User: The target is a Myb/SANT-like domain-containing protein from the BOP clade, possibly just one domain of it. Its sequence is: MAVDGGHGGGNHPLRWTSPMSGFMLRRFVELIAGGVKTEKGFKEVHLNQVAKNCSEHFGLSIIGTQVYNHLRKWRARWVKISKLWDISGSLWDDNNYVISLEEENYLGHIKDHPKDVEYLNVPLENYVQMLAIFGSGIATEGMQ

The starting binder is an antibody Fv: VH: EVQLVESGGVLVKPGGSLKLSCAASGFTSTPVVMSWVRQTPEKRLEWVATILSLVNLKYYTDDVKGRFTVSRDNARNNLFLQMSHLRSEDTGIYYCSRYKGRFRLYFWGRGTTLTVSS VL: DIQMTQSPTSLSVSVGETVTITCRISENIKGNLAWYQQKEGKSPQLLVYAASNLKDGVPSRFSGSGSGTQYSLKINSLQSEDFGNYYCQHDYSFPYTFGGGTKVEIK

Predicted complex (target, then binder):
């Protein structure tokens, strides 16, 4: 169960579960399929529409700024994936969406970059949705 | 090993219709991103269409919108380009291509030649 | 559409020379540029992606550089097998577009 963001009145920030993230990303894919162009980012009306869809589906009070912030986290994941494709010794499994490293190289990389455990040698969550939403325009520069 | 083989290119009169096929082998039935690119007689390369079949997204260059439809049969690993209202400007070699990661046009087929001439 | 202006249109060069091909873009594509080589009678093949990254197996005499609206492909010490056509292409946003090509002729 997610909690809306607020100040120090005891509320927790909104927690996006895996089902919530998948649902949100699929709604953005549907906007793109309907003709929304992505090179300038999604407009406030699109963010509010997705927030409304998420709120109705999960029985929550999700607003456009929360959707925007969560989308930015998924964009950052895509940027990380793009960098990991380029590390020495990595292989890409296009059938299972896995960036793989041989065990010794994996352990060495994770020692220096412990947060990369969620991206290496595991199927990448929401890969096709991220490709559809973020796959253009991310080569050498950060987001936002 | 991934292999892409295009077929169906022939001589067609302006206004005609034609369906191009691309047979893909060496990958599973897992949905992939595939594209059509054409090369004009002047050797210019033009992106035509891209399909992300798992999420049913299709993108087209402007001058083929409404005339061309890209589609995929994942069970048979086939990519198709259904073309109608063909024009002389559509003449060229049509390649199918498959993305790999962020590399948009990583694998290329051998091409099939379409000639649109009155 | 993003316009791609590739220069020169053709080059006649000797083996061992250094070649630079330039691609100028009508707007900032943030490094989303690829280079392709097409040898006579063959389909295009990827050389460089994301402006500066060599595809595995491409000889190190090839290098890509640039940012924003201007990118270059450099071939150091050109070999006889390097003749053919070279194309830049952006993958920043749909529609994707290609440069007009550069024909590199040996001798």
């Amino acid at each position: 169960m997610a909690v809306d963001g607020g100040h120090g009145g005891g509320n927790h920030p909104l927690r996006w579960t895996s089902p919530m993230s998948g649902f949100m990303l699929r709604r953005f894919v549907e906007l793109i399929a309907g003709g929304v162009k992505t090179e300038k980012g999604f407009k406030e009306v699109h963010l509010n529409q997705v927030a409304k869809n998420c709120s109705e589906h999960f029985g929550l009070s999700i607003i456009g700024t929360q959707v925007y912030n969560h989308l930015r986290k998924w964009r950052a994941r895509w940027v990380k994936i793009s960098k990991l494709w380029d590390i020495s010794g990595s292989l890409w499994d296009d059938n299972n969406y896995v960036i793989s490293l041989e065990e010794e190289n994996y352990l060495g990389h994770i020692k220096d970059h412990p947060k990369d455990v969620e991206y290496l040698n595991v199927p990448l969550e929401n890969y096709v949705q991220m490709l559809a939403i973020f796959g253009s325009g991310i080569a050498t520069e950060g987001m936002q | 090993e991934v292999q892409l083989v295009e077929s169906g290119g022939v001589l067609v009169k302006p206004g005609g219709s034609l369906k191009l096929s691309c047979a893909a082998s060496g990958f599973t039935s897992t949905p992939v991103v595939m594209s059509w690119v054409r090369q004009t007689p002047e050797k210019r390369l033009e992106w035509v269409a891209t399909i992300l079949s798992l999420v049913n997204l299709k993108y087209y260059t402007d001058d083929v919108k409404g005339r061309f439809t890209v589609s995929r049969d994942n069970a048979r690993n086939n990519l198709f380009l259904q073309m109608s209202h063909l024009r002389s400007e559509d003449t060229g070699i049509y390649y199918c291509s498959r993305y790999k990661g962020r590399f948009r046009l990583y694998f290329w087929g051998r091409g099939t030649t379409l000639t649109v001439s009155s | 559409d993003i316009q791609m202006t590739q220069s020169p249109t053709s080059l006649s060069v000797s083996v061992g020379e250094t070649v630079t091909i330039t691609c100028r873009i009508s707007e900032n594509i943030k490094g989303n540029l690829a280079w392709y080589q097409q040898k006579e009678g063959k389909s295009p093949q990827l050389l460089v992606y994301a402006a500066s990254n060599l595809k595995d197996g491409v000889p190190s005499r090839f290098s890509g550089s640039g940012s924003g609206t201007q990118y270059s492909l450099k071939i150091n010490s050109l070999q006889s097998e390097d003749f053919g056509n070279y194309y830049c292409q952006h993958d920043y946003s749909f529609p994707y577009t290609f440069g007009g090509g550069t024909k590199v002729e040996i001798k």

Where does it sit?

Model: On a largely helical surface, with hydrophobic residues such as Val128, Leu131 and Ala132 alongside Trp85, Trp92 and the acidic Asp86 and Asp94. H: and L: mark the binder's heavy and light chains, each numbered sequentially; unprefixed residues are the target's. All structures and binding outcomes here are computed, with no measurements behind them.

User: With the starting design as the reference, summarise what L:Tyr92→Asp does to binding.

Model: Predicted binding is unaltered, so the reference stays. In CDR-L3, L:Tyr92 rests against Gly137 and forms a backbone-to-backbone hydrogen bond with it. Aspartate loses the packing but keeps the bond, suggesting the ring contributes little in this pose.

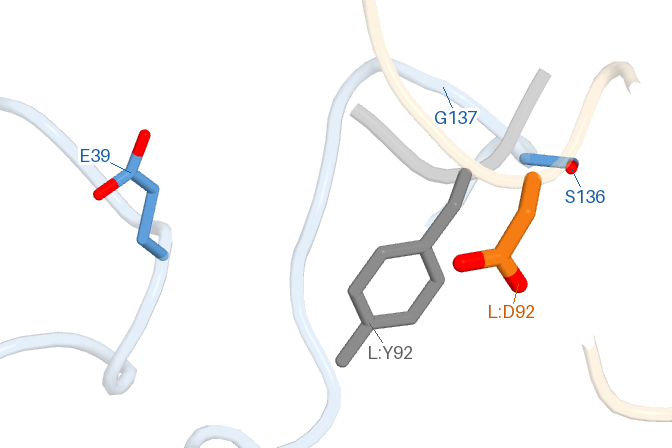
L:Tyr92→Asp near Glu39, Ser136 and Gly137, with the old side chain gray, the new one orange and target residues blue. Dashes in these pictures mark polar contacts in a single prediction; only those that persist from model to model count as bonds in the text.

User: Is the binder improved by L:Tyr92→Trp?

Model: It appears not; predicted binding hardly changes. Tryptophan keeps both the backbone bond and the packing against Gly137, so the larger ring seems tolerated without adding anything useful.

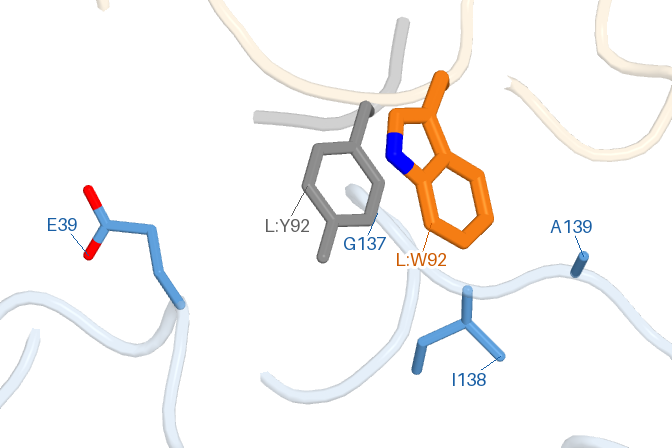
L:Tyr92→Trp near Glu39, Gly137, Ile138 and Ala139.

User: In which direction does H:Leu52→Lys push binding?

Model: Sharply downward, in the prediction. H:Leu52, in CDR-H2, lies against Ala132, while the mutant has no reliable pose. A charge probably cannot settle on this hydrophobic patch, where it would shed water without gaining a partner.

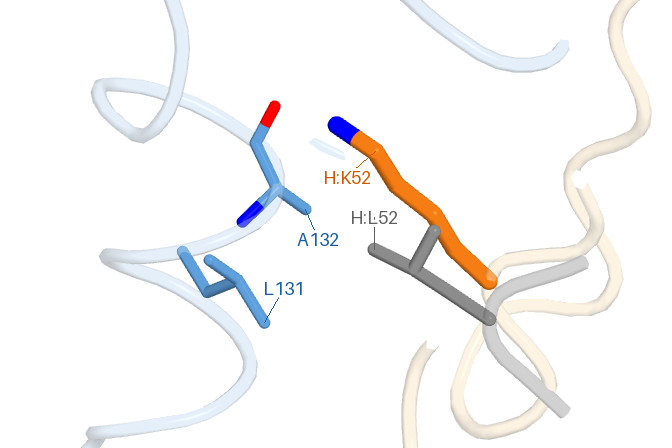
H:Leu52→Lys laid onto the reference pose, with Leu131 and Ala132.

User: Does L:Tyr92→Lys improve recognition of the target?

Model: No; modelled recognition is unaffected. Lysine only grazes Ser136 and Gly137, losing both the packing and the backbone bond. Acidic, aromatic and basic replacements all fare alike, so this reference apparently depends little on the position.

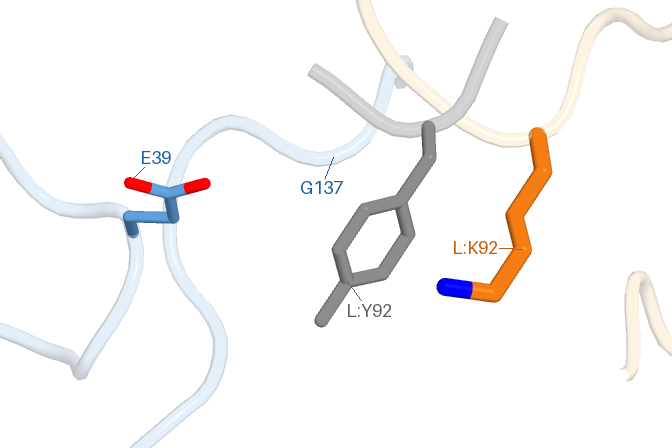
L:Tyr92→Lys near Glu39 and Gly137.

User: Does H:Tyr99→Asn make the binder weaker?

Model: No, it is predicted to be stronger, and this mutant becomes the reference. H:Tyr99, in CDR-H3, only brushes Asp94, and asparagine makes no lasting target contact. The pose shifts, however: H:Phe103 settles against Gly135, L:Lys30 forms a salt bridge with Glu141, and L:Asn53 hydrogen-bonds to Asp86. H:Thr28 loses its packing on Asn95, and H:Arg104 its bond to Gly135. The benefit is probably indirect, with the smaller residue letting the loops seat differently.

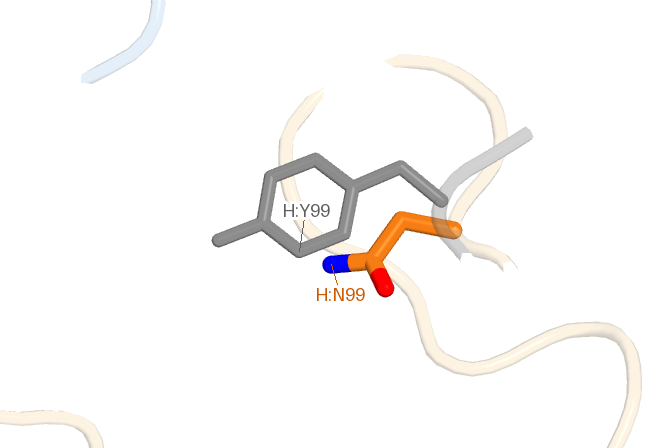
H:Tyr99→Asn, with no target residue close enough to draw.

User: Tell me whether H:Lys100→Asn + L:Lys30→Asn leaves binding better or worse than the reference.

Model: Better, as computed, and both mutations carry forward. H:Lys100 lies against Trp92, which its replacement just brushes. In CDR-L1, L:Asn30 gives up the Glu141 salt bridge and merely skims Thr140 and Glu141. H:Leu52 gains contact with Leu131, while L:Tyr92 and L:Ser93 lose their packing on Ile138. These mostly lost contacts don't explain the gain, and neither mutation can be credited alone.

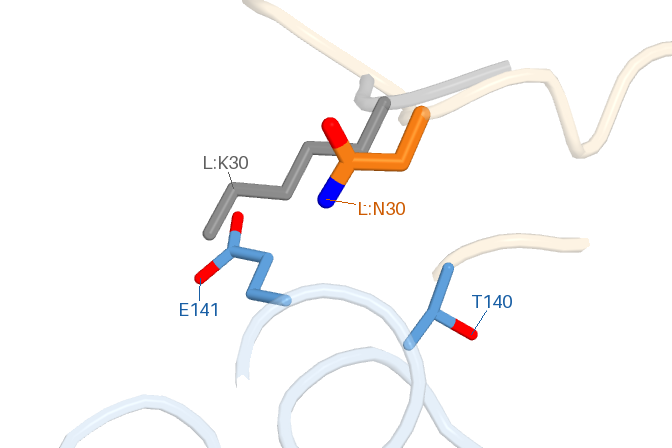
L:Lys30→Asn near Thr140 and Glu141.

User: Summarise the binding consequence of H:Gly101→Leu + H:Phe103→Leu.

Model: Greatly reduced binding is predicted. In CDR-H3, H:Gly101 has a backbone hydrogen bond to Tyr127, which leucine trades for contact with Trp85. H:Phe103 lies across Leu131 and Gly135, whereas H:Leu103 only grazes Ser136. Either loss could be responsible.

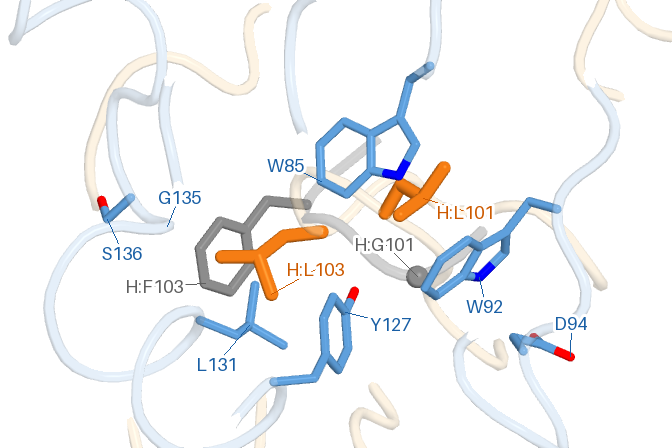
H:Gly101→Leu + H:Phe103→Leu among Trp85, Trp92, Asp94, Tyr127, Leu131, Gly135 and Ser136.

User: Is the binder improved by H:Phe103→Ile alone?

Model: It appears not; predicted binding worsens. Isoleucine loses the contacts with Leu131 and Gly135 and finds no steady replacement. New contacts elsewhere, including a hydrogen bond from H:Ser29 to Asp94, don't compensate. Glycine leaves a helix's backbone exposed, and a flat ring probably covers that spot better than a branched chain.

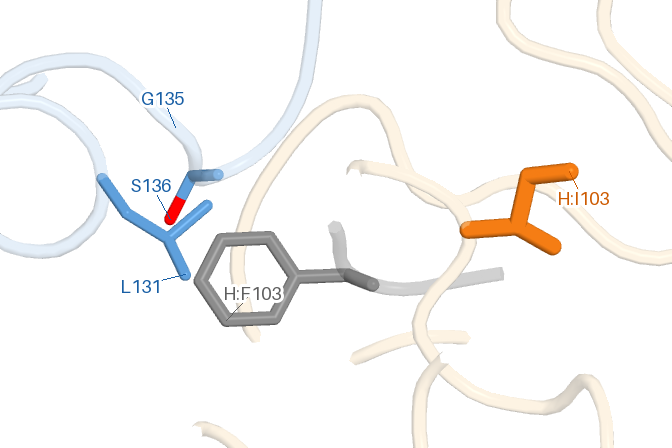
H:Phe103→Ile near Leu131, Gly135 and Ser136.

User: Which way does H:Arg102→Thr + L:Asn32→Asp push binding?

Model: Downward, according to the prediction. In CDR-H3, threonine keeps arginine's contact with Trp85. In CDR-L1, L:Asn32 brushes Thr140, and aspartate makes no consistent contact. So little changes that the contacts don't explain the drop. The pair does make the binder more negative, which may suit a site containing Asp86 and Glu141 poorly.

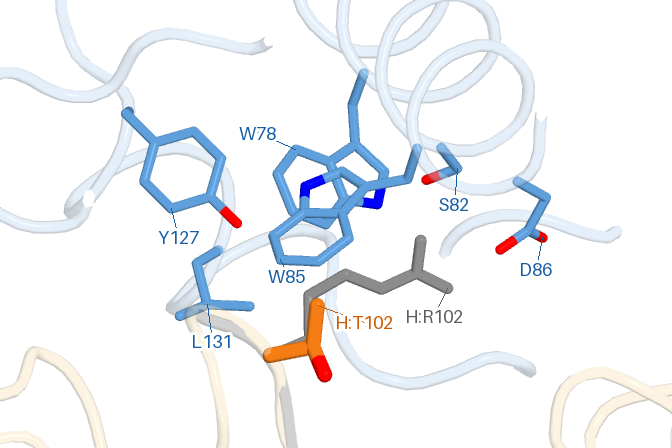
H:Arg102→Thr among Trp78, Ser82, Trp85, Asp86, Tyr127 and Leu131.

User: Does H:Phe103→Val confer improved recognition?

Model: No, predicted recognition worsens greatly. Like isoleucine, valine fails to hold Leu131 and Gly135, and H:Leu52 also loses Leu131. H:Arg102 takes over an Asp86 salt bridge from H:Arg104, without rescuing the mutant. Being hydrophobic seems insufficient here without the ring's reach and shape.

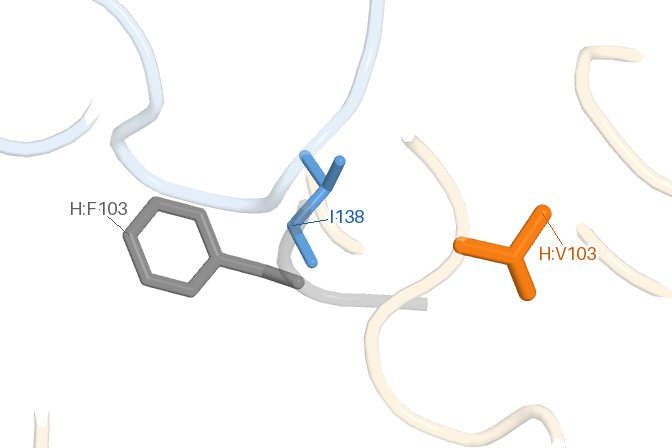
H:Phe103→Val near Ile138, with the reference binder laid onto the new pose.

User: Does H:Thr28→Asn + H:Phe103→Tyr make the binder weaker?

Model: Yes, far weaker in the prediction. The reference has H:Thr28, in CDR-H1, lightly touching Asn95, and H:Phe103 on Leu131 and Gly135. The mutant has no dependable pose, so its contacts can't be read. Tyrosine's hydroxyl may fit poorly at this nonpolar spot, but the effect can't be separated from that of H:Asn28.

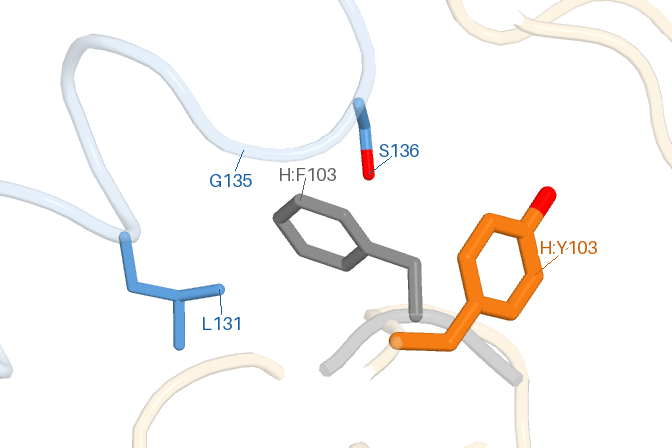
H:Phe103→Tyr near Leu131, Gly135 and Ser136.

User: Does H:Leu57→Trp leave binding better or worse than the reference?

Model: Much worse, as modelled. H:Leu57, in CDR-H2, nestles against the helical residues Ile32 and Ala33, while the tryptophan mutant yields no trustworthy pose. The indole is plausibly too bulky for a space that leucine already fills.

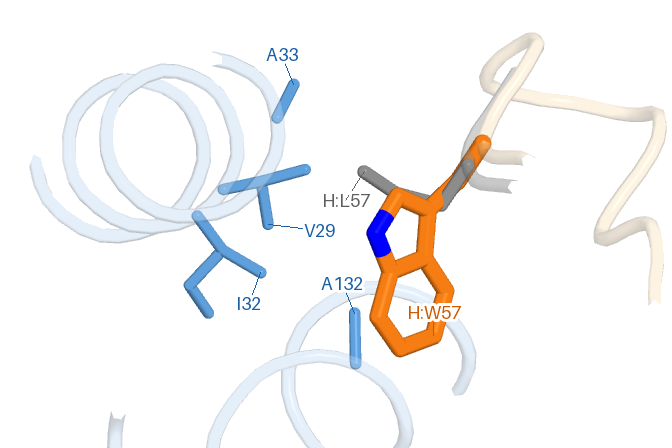
H:Leu57→Trp laid onto the reference pose, with Val29, Ile32, Ala33 and Ala132.

User: Summarise the binding consequence of H:Gly101→Lys.

Model: Enhanced binding is predicted, making this mutant the reference. Glycine's backbone bond to Tyr127 goes, but lysine lies against Trp85 and Trp92 and hydrogen-bonds to the Trp85 backbone. H:Asn100 gains a bond to Trp92, H:Val32 meets Val128 and L:Asn32 meets Gly137, although H:Arg104 loses its salt bridge with Asp86.

Lysine's long carbon chain and terminal amine probably suit a spot offering both aromatic faces and a polar partner. Leucine also reaches Trp85 and has no such amine, but its mutant lacks H:Phe103 too, which clouds the comparison.

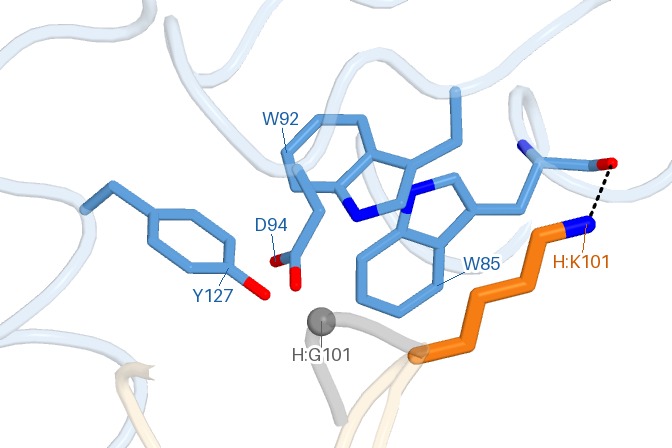
H:Gly101→Lys among Trp85, Trp92, Asp94 and Tyr127.

User: Is this reference improved by H:Phe103→Ile?

Model: It appears not; predicted binding worsens greatly. Isoleucine again loses Leu131 and Gly135. The bonds from H:Asn100 to Trp92 and from H:Arg102 to Gly135 also disappear, and a new salt bridge between H:Arg102 and Asp86 doesn't make up for them. The ring may help position the surrounding loop.

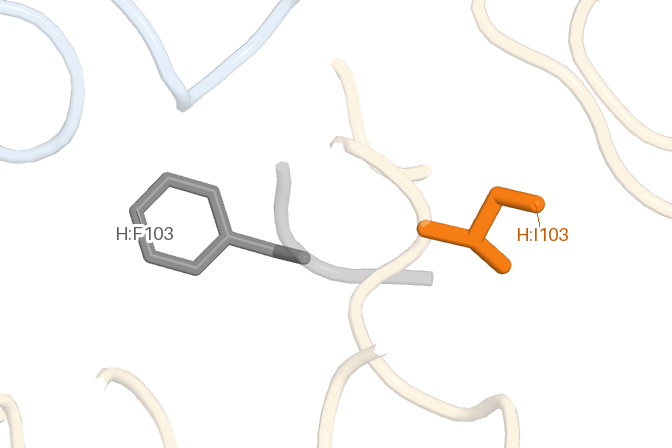
H:Phe103→Ile with the reference binder laid onto the new pose and no target residue close enough to draw.

User: In which direction does H:Arg98→Asn push binding?

Model: Nowhere; predicted binding stays about level, and the reference keeps arginine. At the base of CDR-H3, H:Arg98 forms a salt bridge with Asp94, whereas asparagine makes no stable target contact. The bridge seems dispensable, perhaps because water competes well for both charges.

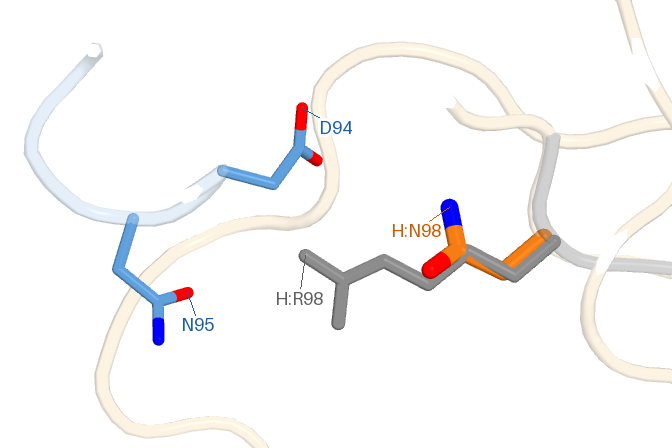
H:Arg98→Asn near Asp94 and Asn95.

User: Does H:Val32→Tyr improve recognition?

Model: No, computed recognition worsens. H:Val32, in CDR-H1, tucks against Tyr97 and Val128, while tyrosine only skims Asn95. H:Lys101 also loses its bond to Trp85, though H:Leu57 gains contact with Val29. The ring is probably too large for valine's niche.

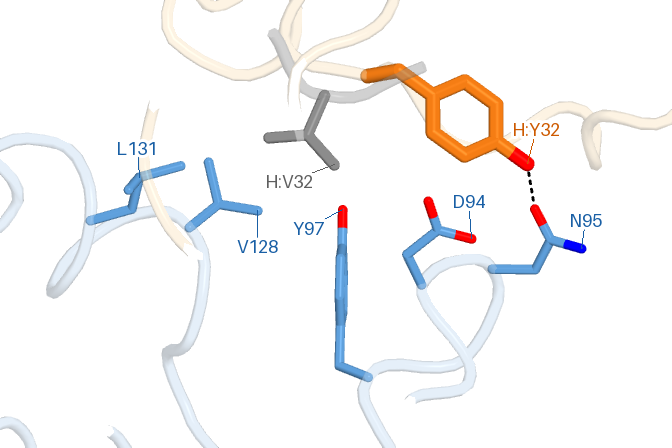
H:Val32→Tyr among Asp94, Asn95, Tyr97, Val128 and Leu131.

User: Does H:Thr28→Gln + L:Tyr92→Ser make the binder weaker?

Model: Yes, it is predicted to be weaker. Glutamine still touches Asn95 but loses threonine's hydrogen bond to it. In this reference, L:Tyr92 rests against Gly137, Ile138 and Glu141, with backbone bonds to the first two and a hydrogen bond to the last. Serine only grazes Ser136, Gly137 and Ile138, and neighbouring L:Asp91 loses its backbone bond to Gly137. The tyrosine may matter more than in the starting pose, though either mutation could cause the drop.

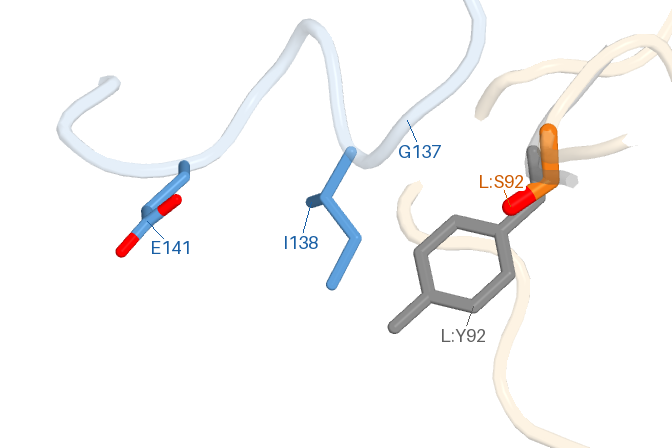
L:Tyr92→Ser near Gly137, Ile138 and Glu141.

User: Which design is best overall?

Model: The one carrying H:Tyr99→Asn + H:Lys100→Asn + H:Gly101→Lys + L:Lys30→Asn. It is predicted to bind far better than the start, with a confidently modelled interface. Its sequence is: VH: EVQLVESGGVLVKPGGSLKLSCAASGFTSTPVVMSWVRQTPEKRLEWVATILSLVNLKYYTDDVKGRFTVSRDNARNNLFLQMSHLRSEDTGIYYCSRNNKRFRLYFWGRGTTLTVSS VL: DIQMTQSPTSLSVSVGETVTITCRISENINGNLAWYQQKEGKSPQLLVYAASNLKDGVPSRFSGSGSGTQYSLKINSLQSEDFGNYYCQHDYSFPYTFGGGTKVEIK

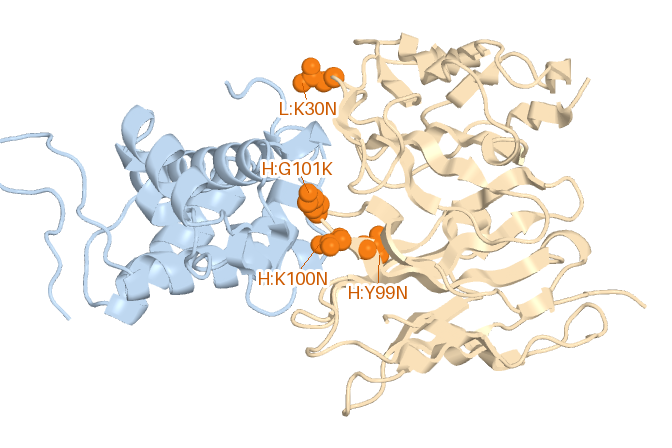
The final complex, with the target pale blue, the binder pale orange and side chains that differ from the start shown as orange spheres.

User: What does this target want from a binder?

Model: The predictions favor modestly sized hydrophobic residues against its helices: H:Leu52 on Ala132, H:Leu57 on Ile32 and Ala33, and H:Val32 between Val128 and the strand residue Tyr97. In CDR-H3, they favor phenylalanine at H:103 over Leu131 and Gly135, lysine at H:101 against Trp85 and Trp92, and the smaller asparagine over tyrosine at H:99.

Asparagines at H:100 and L:30 are supported only as a pair. Keeping H:Arg102 with L:Asn32, and H:Thr28 with L:Tyr92, likewise rests on paired mutations. The salt bridge from H:Arg98 appears optional.

The predictions argue against a positive charge at H:52, bulky aromatics at H:32 or H:57, and branched aliphatic residues in place of H:Phe103.